# Antibody Fv variants against hydrogenase 2 accessory protein HypG

The target is the bacterial hydrogenase 2 accessory protein HypG.

Target sequence: MCLGIPGKVVELNTKEQWAVIDCLGVRTKVYTPLVMEQIALGDFLMAHAGYAIGKIDVDEAKETLKLLEEISRNDCLF

Starting Fv, numbered sequentially along each chain: VH: QITLKESGPTLVKPTQTLTLTCTFSGFSLNKWLWLDSWIRQPPGKALEWLALINFNGNNINNPSLKSRLTVTKDTSKNQVVLTMTNMDPVDTATYYCARLGEGFTMAYWGQGTLVTVSS VL: DIQMTQSPSSLSTSVGDRVTITCRASQGSSPGLAWYQQKPGKAPKLLIYEASTLQSGVASRFSGSGSGTDFTFTISSLQPEDVATYFCQQSWNLIYTFGQGTKLEIK

Modelled complex:
């Protein structure tokens, strides 16, 4: 079973195909070959294993964060 | 549980376009974890990855096949479609669809379908 | 592009033996190196992902190790049902490459 980590884009490098996403204060670099053309600062990405899976909206990000907090409290904060 | 099935023609003539459909069934997690791939295997040879597609339809195709590949996804039908143009006898292979799991690996595979390209 | 060299190409050994298969990448490490088992006429089955993590439901006699460019797959004690072809798979920036495979047989 595969769970994604949602995060808000706070830094972006389109040439090198990566973004930095912020999940509840924790910043993580993810590579974005699947999504780079459609990403802007402030967008939300779902990430797994160091890659962005795709762009999601803010409501989907909030729902995912609630689920993650119920399963494993503070996963994004570590 | 997730089940994948490839469907489409088993015999194609050289220069024709191949269209294969992968149909998914079973429990879905949320849509954000639906990463799918096409892979082929010529008889007796190594697996060759063809394409990766996400839940939004964004995709990455194998660079060695350039513009011959088109992959699309219809989430309302639980389908992913591969189109491959200008088929040649060297494209004879078993074609698999797969759904990715942990670590971006091919965790769930269809049975595969043999496509023969000949006159 | 990353090239994968898998060795040996075939291996014949006895039940209970330790089996070791290697994969070497031409450059750089890629997270997510995986090992698959494929029996004739069947789709591959994922055994190991991220070099050393065992997929759920896979027997503990299978293991993986390595980093960077050199990776090893091990069967600690070969069983009759392990006769198959084994493939490594690596990805870099979500471009996937499979090894050519190792055909494992029992003497």
């Amino acid at each position: 079973m595969c769970l994604g980590i949602p995060g808000k884009v706070v830094e972006l490098n389109t040439k090198e195909q990566w973004a930095v996403i912020d999940c509840l204060g924790v910043r993580t670099k993810v590579y974005t070959p699947l999504v780079m053309e459609q990403i802007a600062l402030g967008d939300f990405l779902m990430a797994h294993a160091g890659y962005a899976i795709g762009k999601i909206d803010v409501d989907e990000a909030k729902e995912t964060l609630k689920l993650l907090e119920e399963i494993s409290r503070n996963d994004c904060l570590f | 549980q997730i089940t994948l099935k490839e469907s489409g023609p088993t015999l194609v003539k050289p220069t024709q376009t191949l269209t294969l459909t992968c149909t998914f069934s079973g429990f879905s997690l949320n849509k954000w974890l639906w990463l799918d791939s096409w892979i082929r295997q010529p008889p007796g040879k190594a697996l060759e990855w063809l394409a990766l597609i996400n839940f939004n339809g964004n995709n990455i195709n194998n660079p060695s096949l350039k513009s011959r590949l088109t992959v699309t996804k219809d989430t309302s039908k639980n389908q992913v479609v591969l189109t491959m143009t200008n088929m040649d006898p060297v494209d004879t292979a078993t074609y698999y669809c797969a759904r990715l799991g942990e670590g971006f690996t091919m965790a769930y595979w269809g049975q595969g379908t043999l496509v023969t390209v000949s006159s | 592009d990353i090239q994968m060299t898998q060795s040996p190409s075939s291996l014949s050994t006895s039940v209970g033996d330790r089996v070791t298969i290697t994969c070497r990448a031409s450059q750089g490490s890629s997270p997510g190196l995986a090992w698959y088992q494929q029996k004739p006429g069947k789709a591959p089955k994922l055994l190991i992902y991220e070099a050393s993590t065992l997929q759920s439901g896979v027997a503990s006699r299978f293991s993986g190790s390595g980093s960077g460019t050199d990776f090893t797959f091990t069967i600690s004690s070969l069983q009759p049902e392990d006769v198959a072809t084994y493939f490594c798979q690596q990805s870099w920036n979500l471009i996937y490459t499979f090894g050519q495979g190792t055909k494992l047989e029992i003497k």

Every structure and every effect on binding here is a prediction model's estimate, presumably a reasonable one, and none has been measured.

## CDR-H2 beside target L34

The first candidate, VH L52K, ranks far worse than the starting design, which remains the template, the best design so far. VH L52 only grazes target L34, yet with lysine there the Fv has no reliably predicted placement on the target. So light a contact hardly explains the drop. One possibility is that leucine supports the base of CDR-H2, and that a charge is hard to accommodate so near a nonpolar part of the interface.

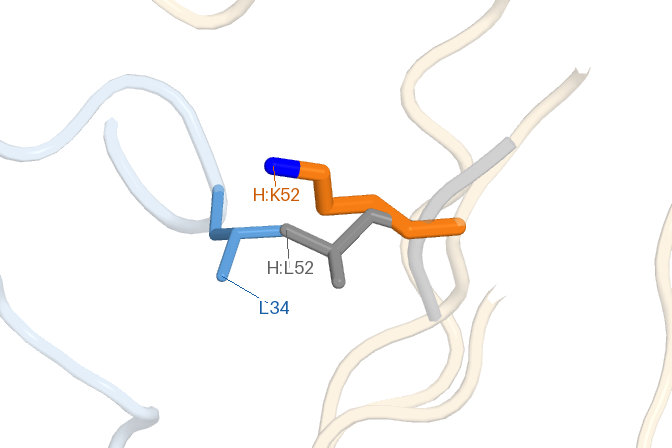
VH L52K near target L34, with the variant laid onto the earlier design's pose, the old side chain in gray, the new one in orange and the target in blue. Throughout, dashed lines are the polar contacts of just the one model drawn; some don't hold up in repeat predictions, and the text doesn't count them.

VH N58L also ranks far worse and is dropped. The asparagine lies at the fringe of target L34, V35 and Q38, while the leucine variant gives an uncertain complex. Leucine might seem a natural partner for L34 and V35, but asparagine can adopt turn geometries that leucine disfavors, so the cost may lie in the shape of the loop.

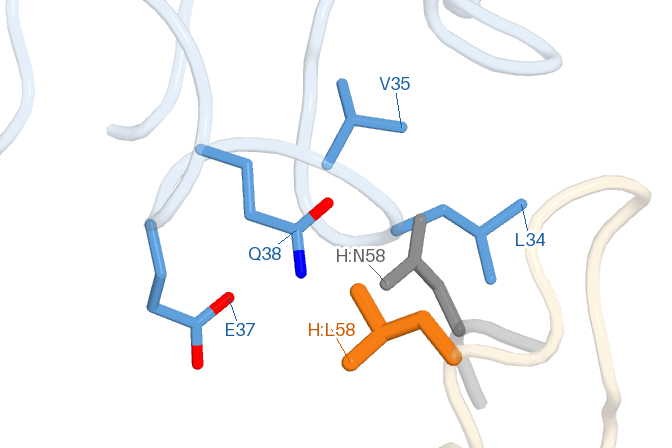
VH N58L laid onto the earlier design's pose, with target L34, V35, E37 and Q38.

## CDR-L3 at target P33 and Y51

With VL N93T, the candidate ranks far worse, and the template stays as it is. VL N93 rests against target P33 and makes a backbone hydrogen bond to target Y51. With threonine, the docking is too doubtful to read contacts from. Threonine is similar in size and also polar, but it branches right beside the backbone, which may disturb the conformation that presents this bond.

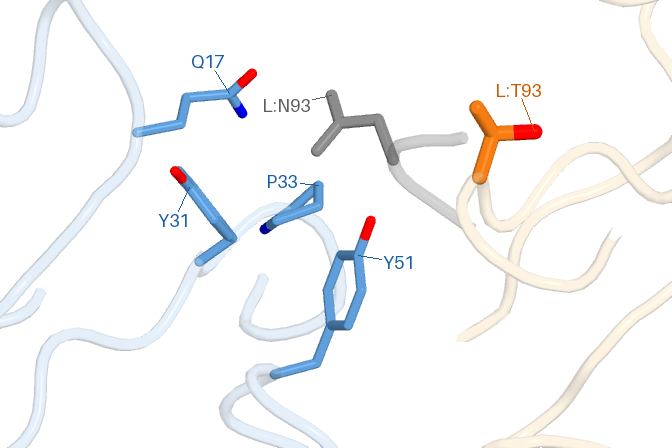
VL N93T with target Q17, Y31, P33 and Y51.

VL N93F ranks far better and becomes the template. Phenylalanine keeps both the contact with target P33 and the backbone hydrogen bond to Y51, and its ring extends to target Q17 and Y31. Tyrosine and proline offer good surfaces for an aromatic ring, so broader packing is the likely source of the gain. Because the hydrogen bond comes from the binder's main chain, it needs no polar side chain here.

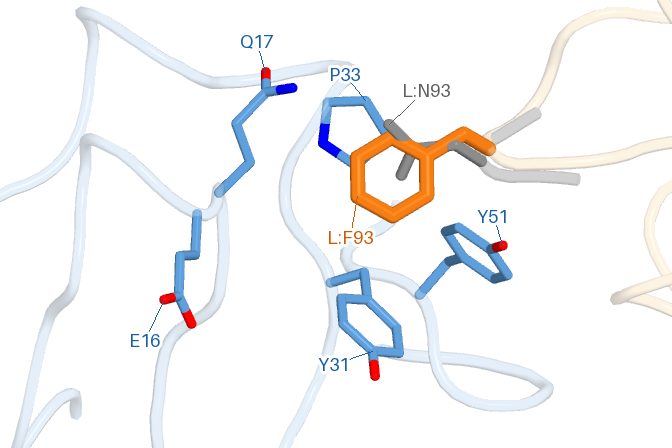
VL N93F with target E16, Q17, Y31, P33 and Y51.

Against this new template, VL F93G ranks worse, so phenylalanine is kept. Glycine preserves the backbone bond to target Y51 but gives up the packing against Q17, Y31 and P33, which supports the idea that the ring itself contributes. That glycine still docks also suggests that threonine's trouble comes from its branched shape more than from a lack of bulk.

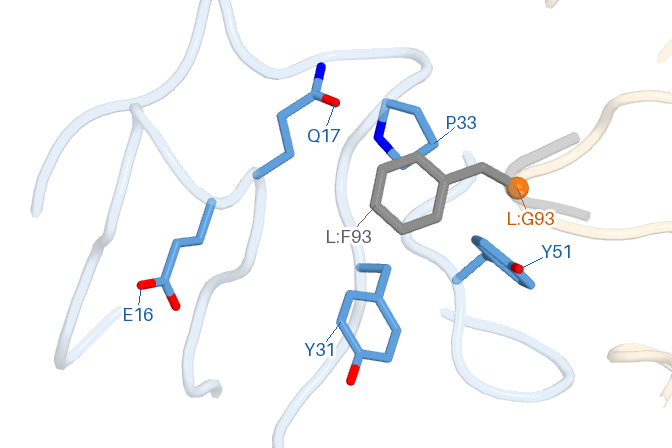
VL F93G with target E16, Q17, Y31, P33 and Y51.

## Around target P33, L34 and I53

The replacement VH N54I ranks far worse and is set aside. In the template, this CDR-H2 asparagine lies against target L34 and hydrogen bonds to the backbone of I53, in a target strand. The isoleucine variant cannot be placed with confidence. Its side chain has no way to make that bond, and it would probably leave a polar backbone group covered but unpaired.

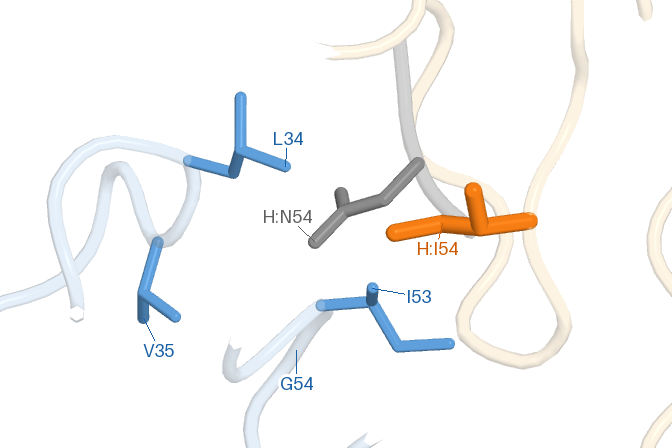
VH N54I with target L34, V35, I53 and G54.

VH I60W ranks far worse as well, leaving isoleucine in place. VH I60 sits against target P33 and L34, whereas tryptophan meets L34 and M36, and the changes spread across the interface. VH W32 gains contact with target I56 and E60, and VH L33 with target G4. Meanwhile VH N54 loses its packing against target L34, and the backbone hydrogen bonds from VH G103 to target H48 and from VL S30 to target Y51 disappear. The large indole appears to shift the Fv, at a cost that the new contacts do not repay.

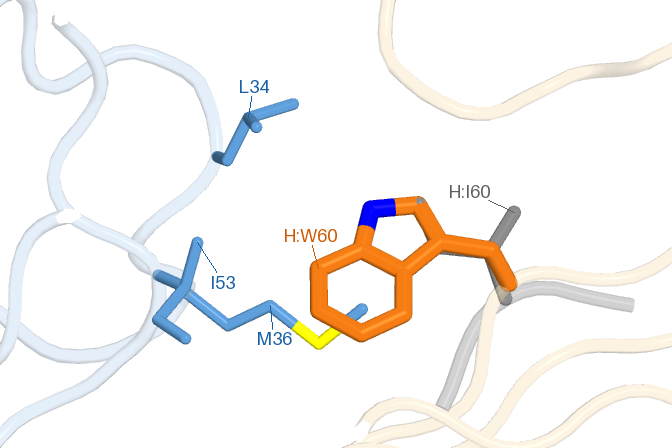
VH I60W with target L34, M36 and I53, the old binder laid onto the new pose.

The candidate carrying VL L94V ranks far worse and is not kept. This CDR-L3 leucine nestles among target P33, L34 and Y51, and with valine no dependable complex emerges. Both residues are hydrophobic, but valine is shorter and branches closer to the backbone. The site seems to need leucine's reach to span the target's loop and the neighboring tyrosine.

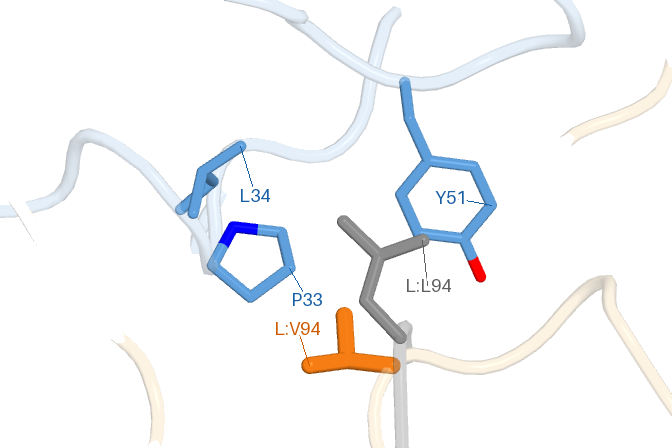
VL L94V laid onto the earlier design's pose, with target P33, L34 and Y51.

## The CDR-H1 and CDR-H2 face

VH N56S ranks about the same as the template, which keeps its asparagine. VH N56 hydrogen bonds to the backbone of target K55, while the shorter serine only brushes E37 and K55. This bond appears dispensable, perhaps because water can take its place.

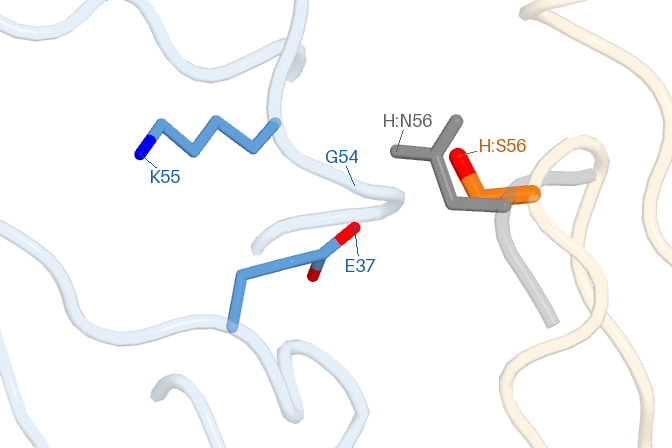
VH N56S with target E37, G54 and K55.

In CDR-H1, VH W32Y leaves the ranking essentially unchanged and is not carried forward. The template's tryptophan has only glancing contact with target L3, M46, I56 and T64. Tyrosine instead settles against E60 in a target helix. Trading diffuse contact for a more focused one seems to be an even exchange, with either aromatic side chain acceptable.

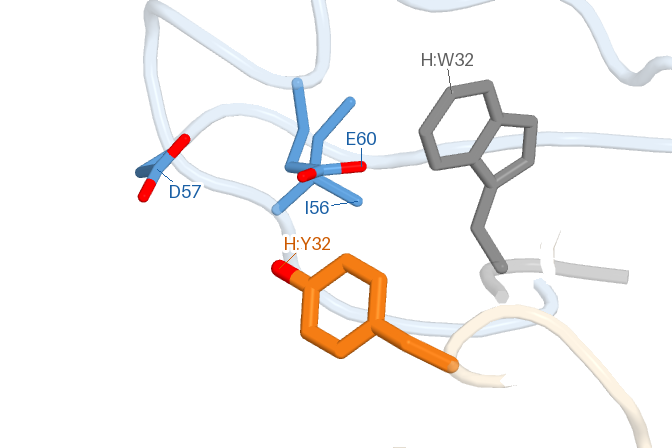
VH W32Y with target I56, D57 and E60, the old binder laid onto the new pose.

VH I60T ranks far worse, so the template is unchanged. Isoleucine covers target P33 and L34, but with threonine the position of the Fv becomes uncertain. Threonine keeps the branching while losing nonpolar surface and adding a hydroxyl. Taken with the tryptophan result, this suggests that the position needs a hydrophobic side chain of moderate size.

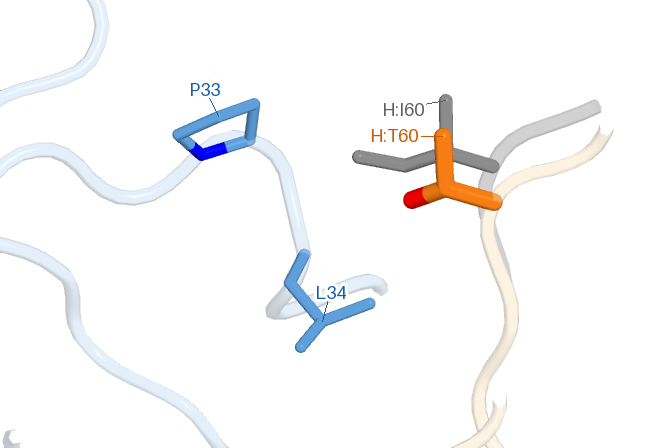
VH I60T with target P33 and L34.

## CDR-H3 near target H48

VH F104L ranks better and is adopted as the template. Phenylalanine and leucine both lie against target H48, A49 and Y51, so the identity of the partners does not explain the improvement. The smaller, aliphatic leucine may simply fit this surface more comfortably than a flat ring does.

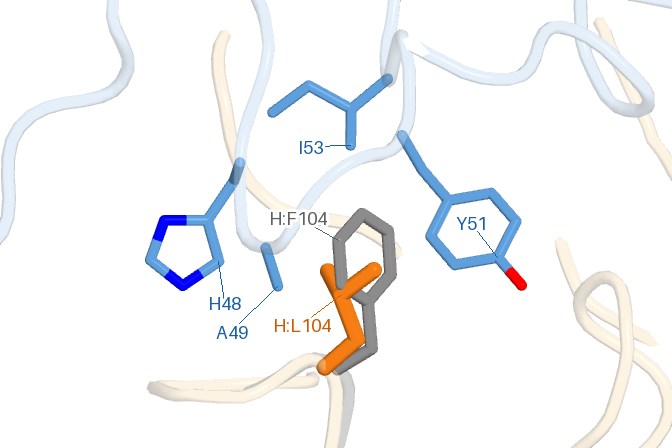
VH F104L with target H48, A49, Y51 and I53.

VH E102T ranks about level with that template, and glutamate stays. VH E102 leans on target C2, near the amino terminus, whereas threonine merely skims target H48. The glutamate has no salt bridge to lose in this model, which may be why removing its charge and its contact with C2 matters so little.

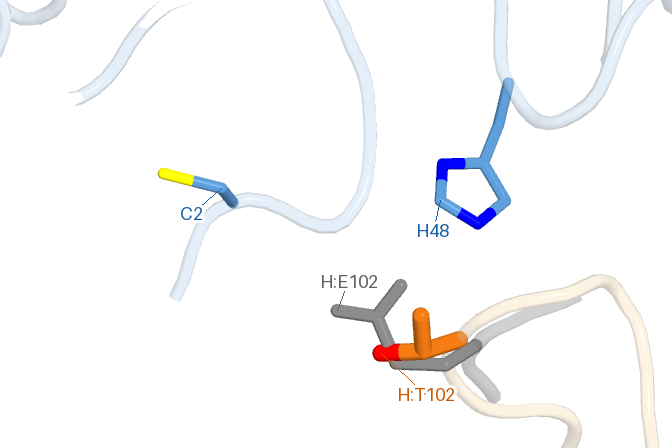
VH E102T with target C2 and H48.

## Along target I53 to I56

The ranking hardly moves with VH N56Y, and the template again keeps asparagine. The hydrogen bond to the backbone of target K55 gives way to faint contact with K55 and E60. Elsewhere, VL W92 gains packing against target Y31, while VH F55 loses it with target G54 and I56. These changes may offset each other. With serine and tyrosine both tolerated, VH position 56 looks permissive.

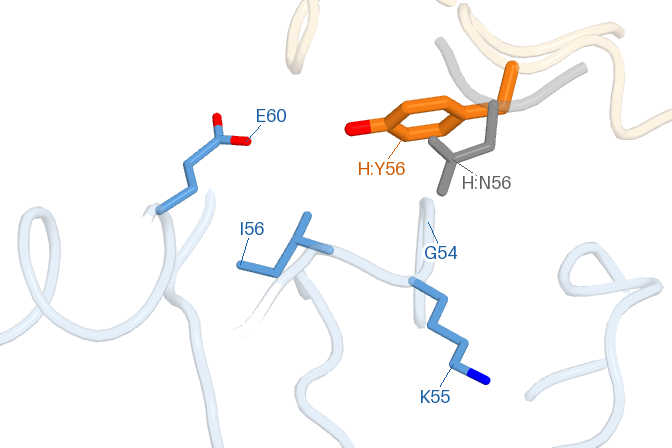
VH N56Y with target G54, K55, I56 and E60.

VH L35V, in CDR-H1, ranks about the same and is not taken up. Valine retains leucine's contact with target I53, although VH L33 loses contact with target L3. A somewhat smaller aliphatic residue seems sufficient here, in contrast to the same replacement at VL L94.

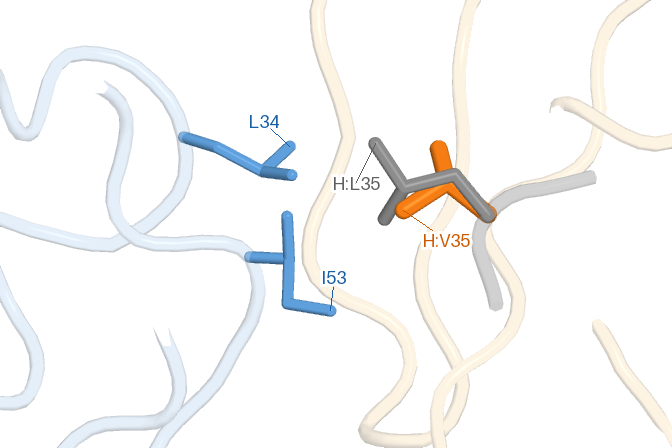
VH L35V with target L34 and I53.

At the same position, VH L35Y ranks far worse, and leucine remains. Where leucine fits against target I53, tyrosine yields no trustworthy docking arrangement. Since leucine and valine both serve, the likeliest reading is that the space is too tight, or too nonpolar, for a long ring ending in a hydroxyl.

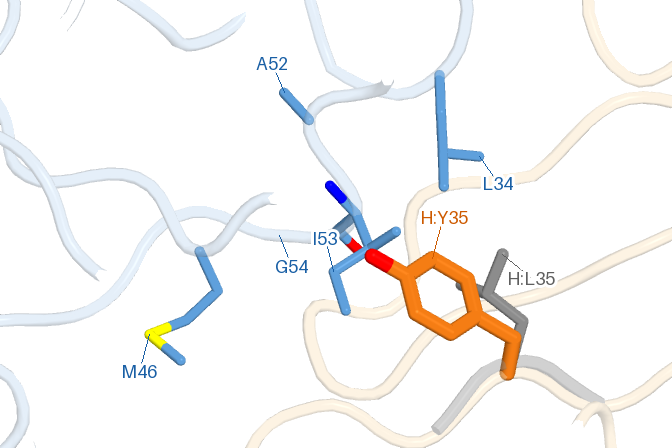
VH L35Y laid onto the earlier design's pose, with target L34, M46, A52, I53 and G54.

## CDR-H3 at target A49 and Y51

VH L104Y ranks worse than the template, which retains leucine. Tyrosine keeps the contacts with target H48, A49 and Y51, reaches M1, and hydrogen bonds to the backbone of H48. VH L33 also gains contact with target M1. However, the backbone hydrogen bond from VH G103 to target H48 is lost, so the added contacts may come at the price of displacing the loop. Both aromatic residues tried here rank below leucine, consistent with a preference for a more compact side chain.

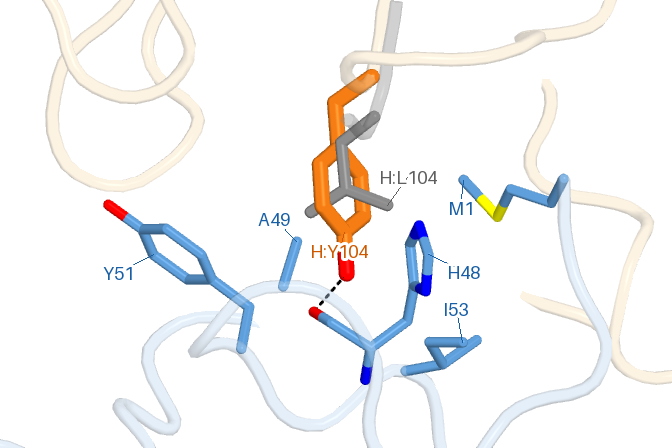
VH L104Y with target M1, H48, A49, Y51 and I53.

## CDR-H1 and the target helix

VH N30P ranks better and becomes the template. Asparagine has no consistent contact with the target, whereas proline rests against L67 in the helix, and nearby VH W32 gains contact with target E63. Proline's nonpolar ring suits a leucine partner, and its restricted backbone may also hold CDR-H1 toward the helix. This candidate does not separate the two effects.

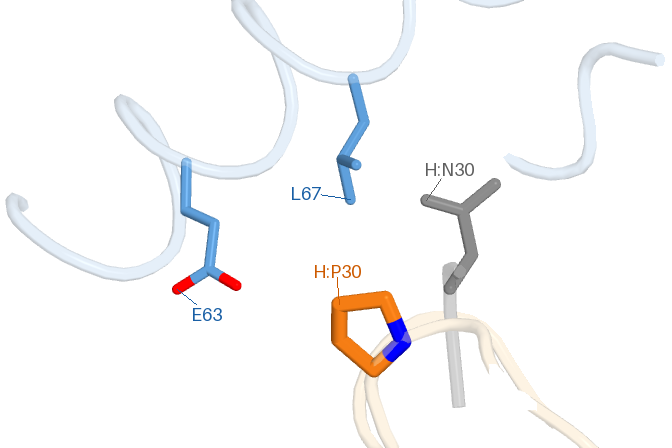
VH N30P with target E63 and L67, the old binder laid onto the new pose.

## The whole interface

The best design overall carries VL N93F, VH F104L and VH N30P. It ranks far better than the start, and its interface is predicted with confidence.

Final Fv: VH: QITLKESGPTLVKPTQTLTLTCTFSGFSLPKWLWLDSWIRQPPGKALEWLALINFNGNNINNPSLKSRLTVTKDTSKNQVVLTMTNMDPVDTATYYCARLGEGLTMAYWGQGTLVTVSS VL: DIQMTQSPSSLSTSVGDRVTITCRASQGSSPGLAWYQQKPGKAPKLLIYEASTLQSGVASRFSGSGSGTDFTFTISSLQPEDVATYFCQQSWFLIYTFGQGTKLEIK

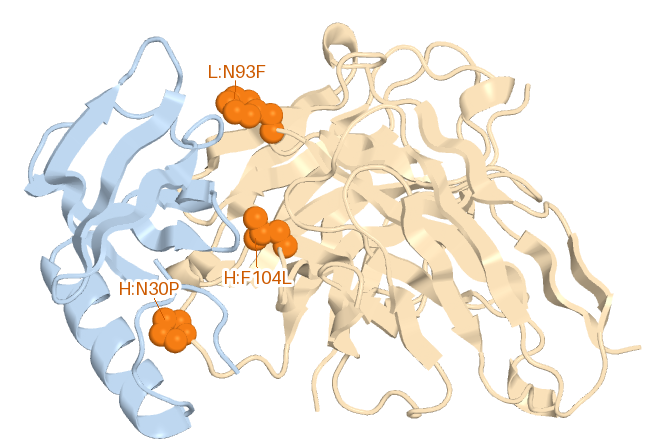
The whole final complex, with the target in pale blue, the binder in pale orange and the side chains that differ from the start as orange spheres.

The predictions favor closely fitted hydrophobic side chains around target P33, L34, Y51 and I53. That means leucine at VL 94, isoleucine at VH 60, and leucine or valine at VH 35. Among the residues tried, phenylalanine does best at VL 93, where it reaches target Q17 and Y31, and leucine does best at VH 104, against target H48, A49 and Y51. Proline at VH 30 extends the modelled interface to target L67, alongside an aromatic residue at VH 32.

They also favor keeping the polar links within this packing: VH N54 to the backbone of target I53, the VH G103 backbone to target H48, and the backbones of VL S30 and F93 to target Y51. VH L52 and N58 are best retained, although each is tested with only one replacement. VH 56 and VH 102 allow more freedom.

The replacements to avoid, by these predictions, are large rings at VH 35 and VH 60, aromatics at VH 104, valine at VL 94, threonine at VH 60 or VL 93, and glycine at VL 93. The same goes for lysine at VH 52 and aliphatic residues in place of VH N54 or N58. Across the series, predicted binding seems to follow side chains that fit without disturbing backbone hydrogen bonds, more than it follows added contact alone.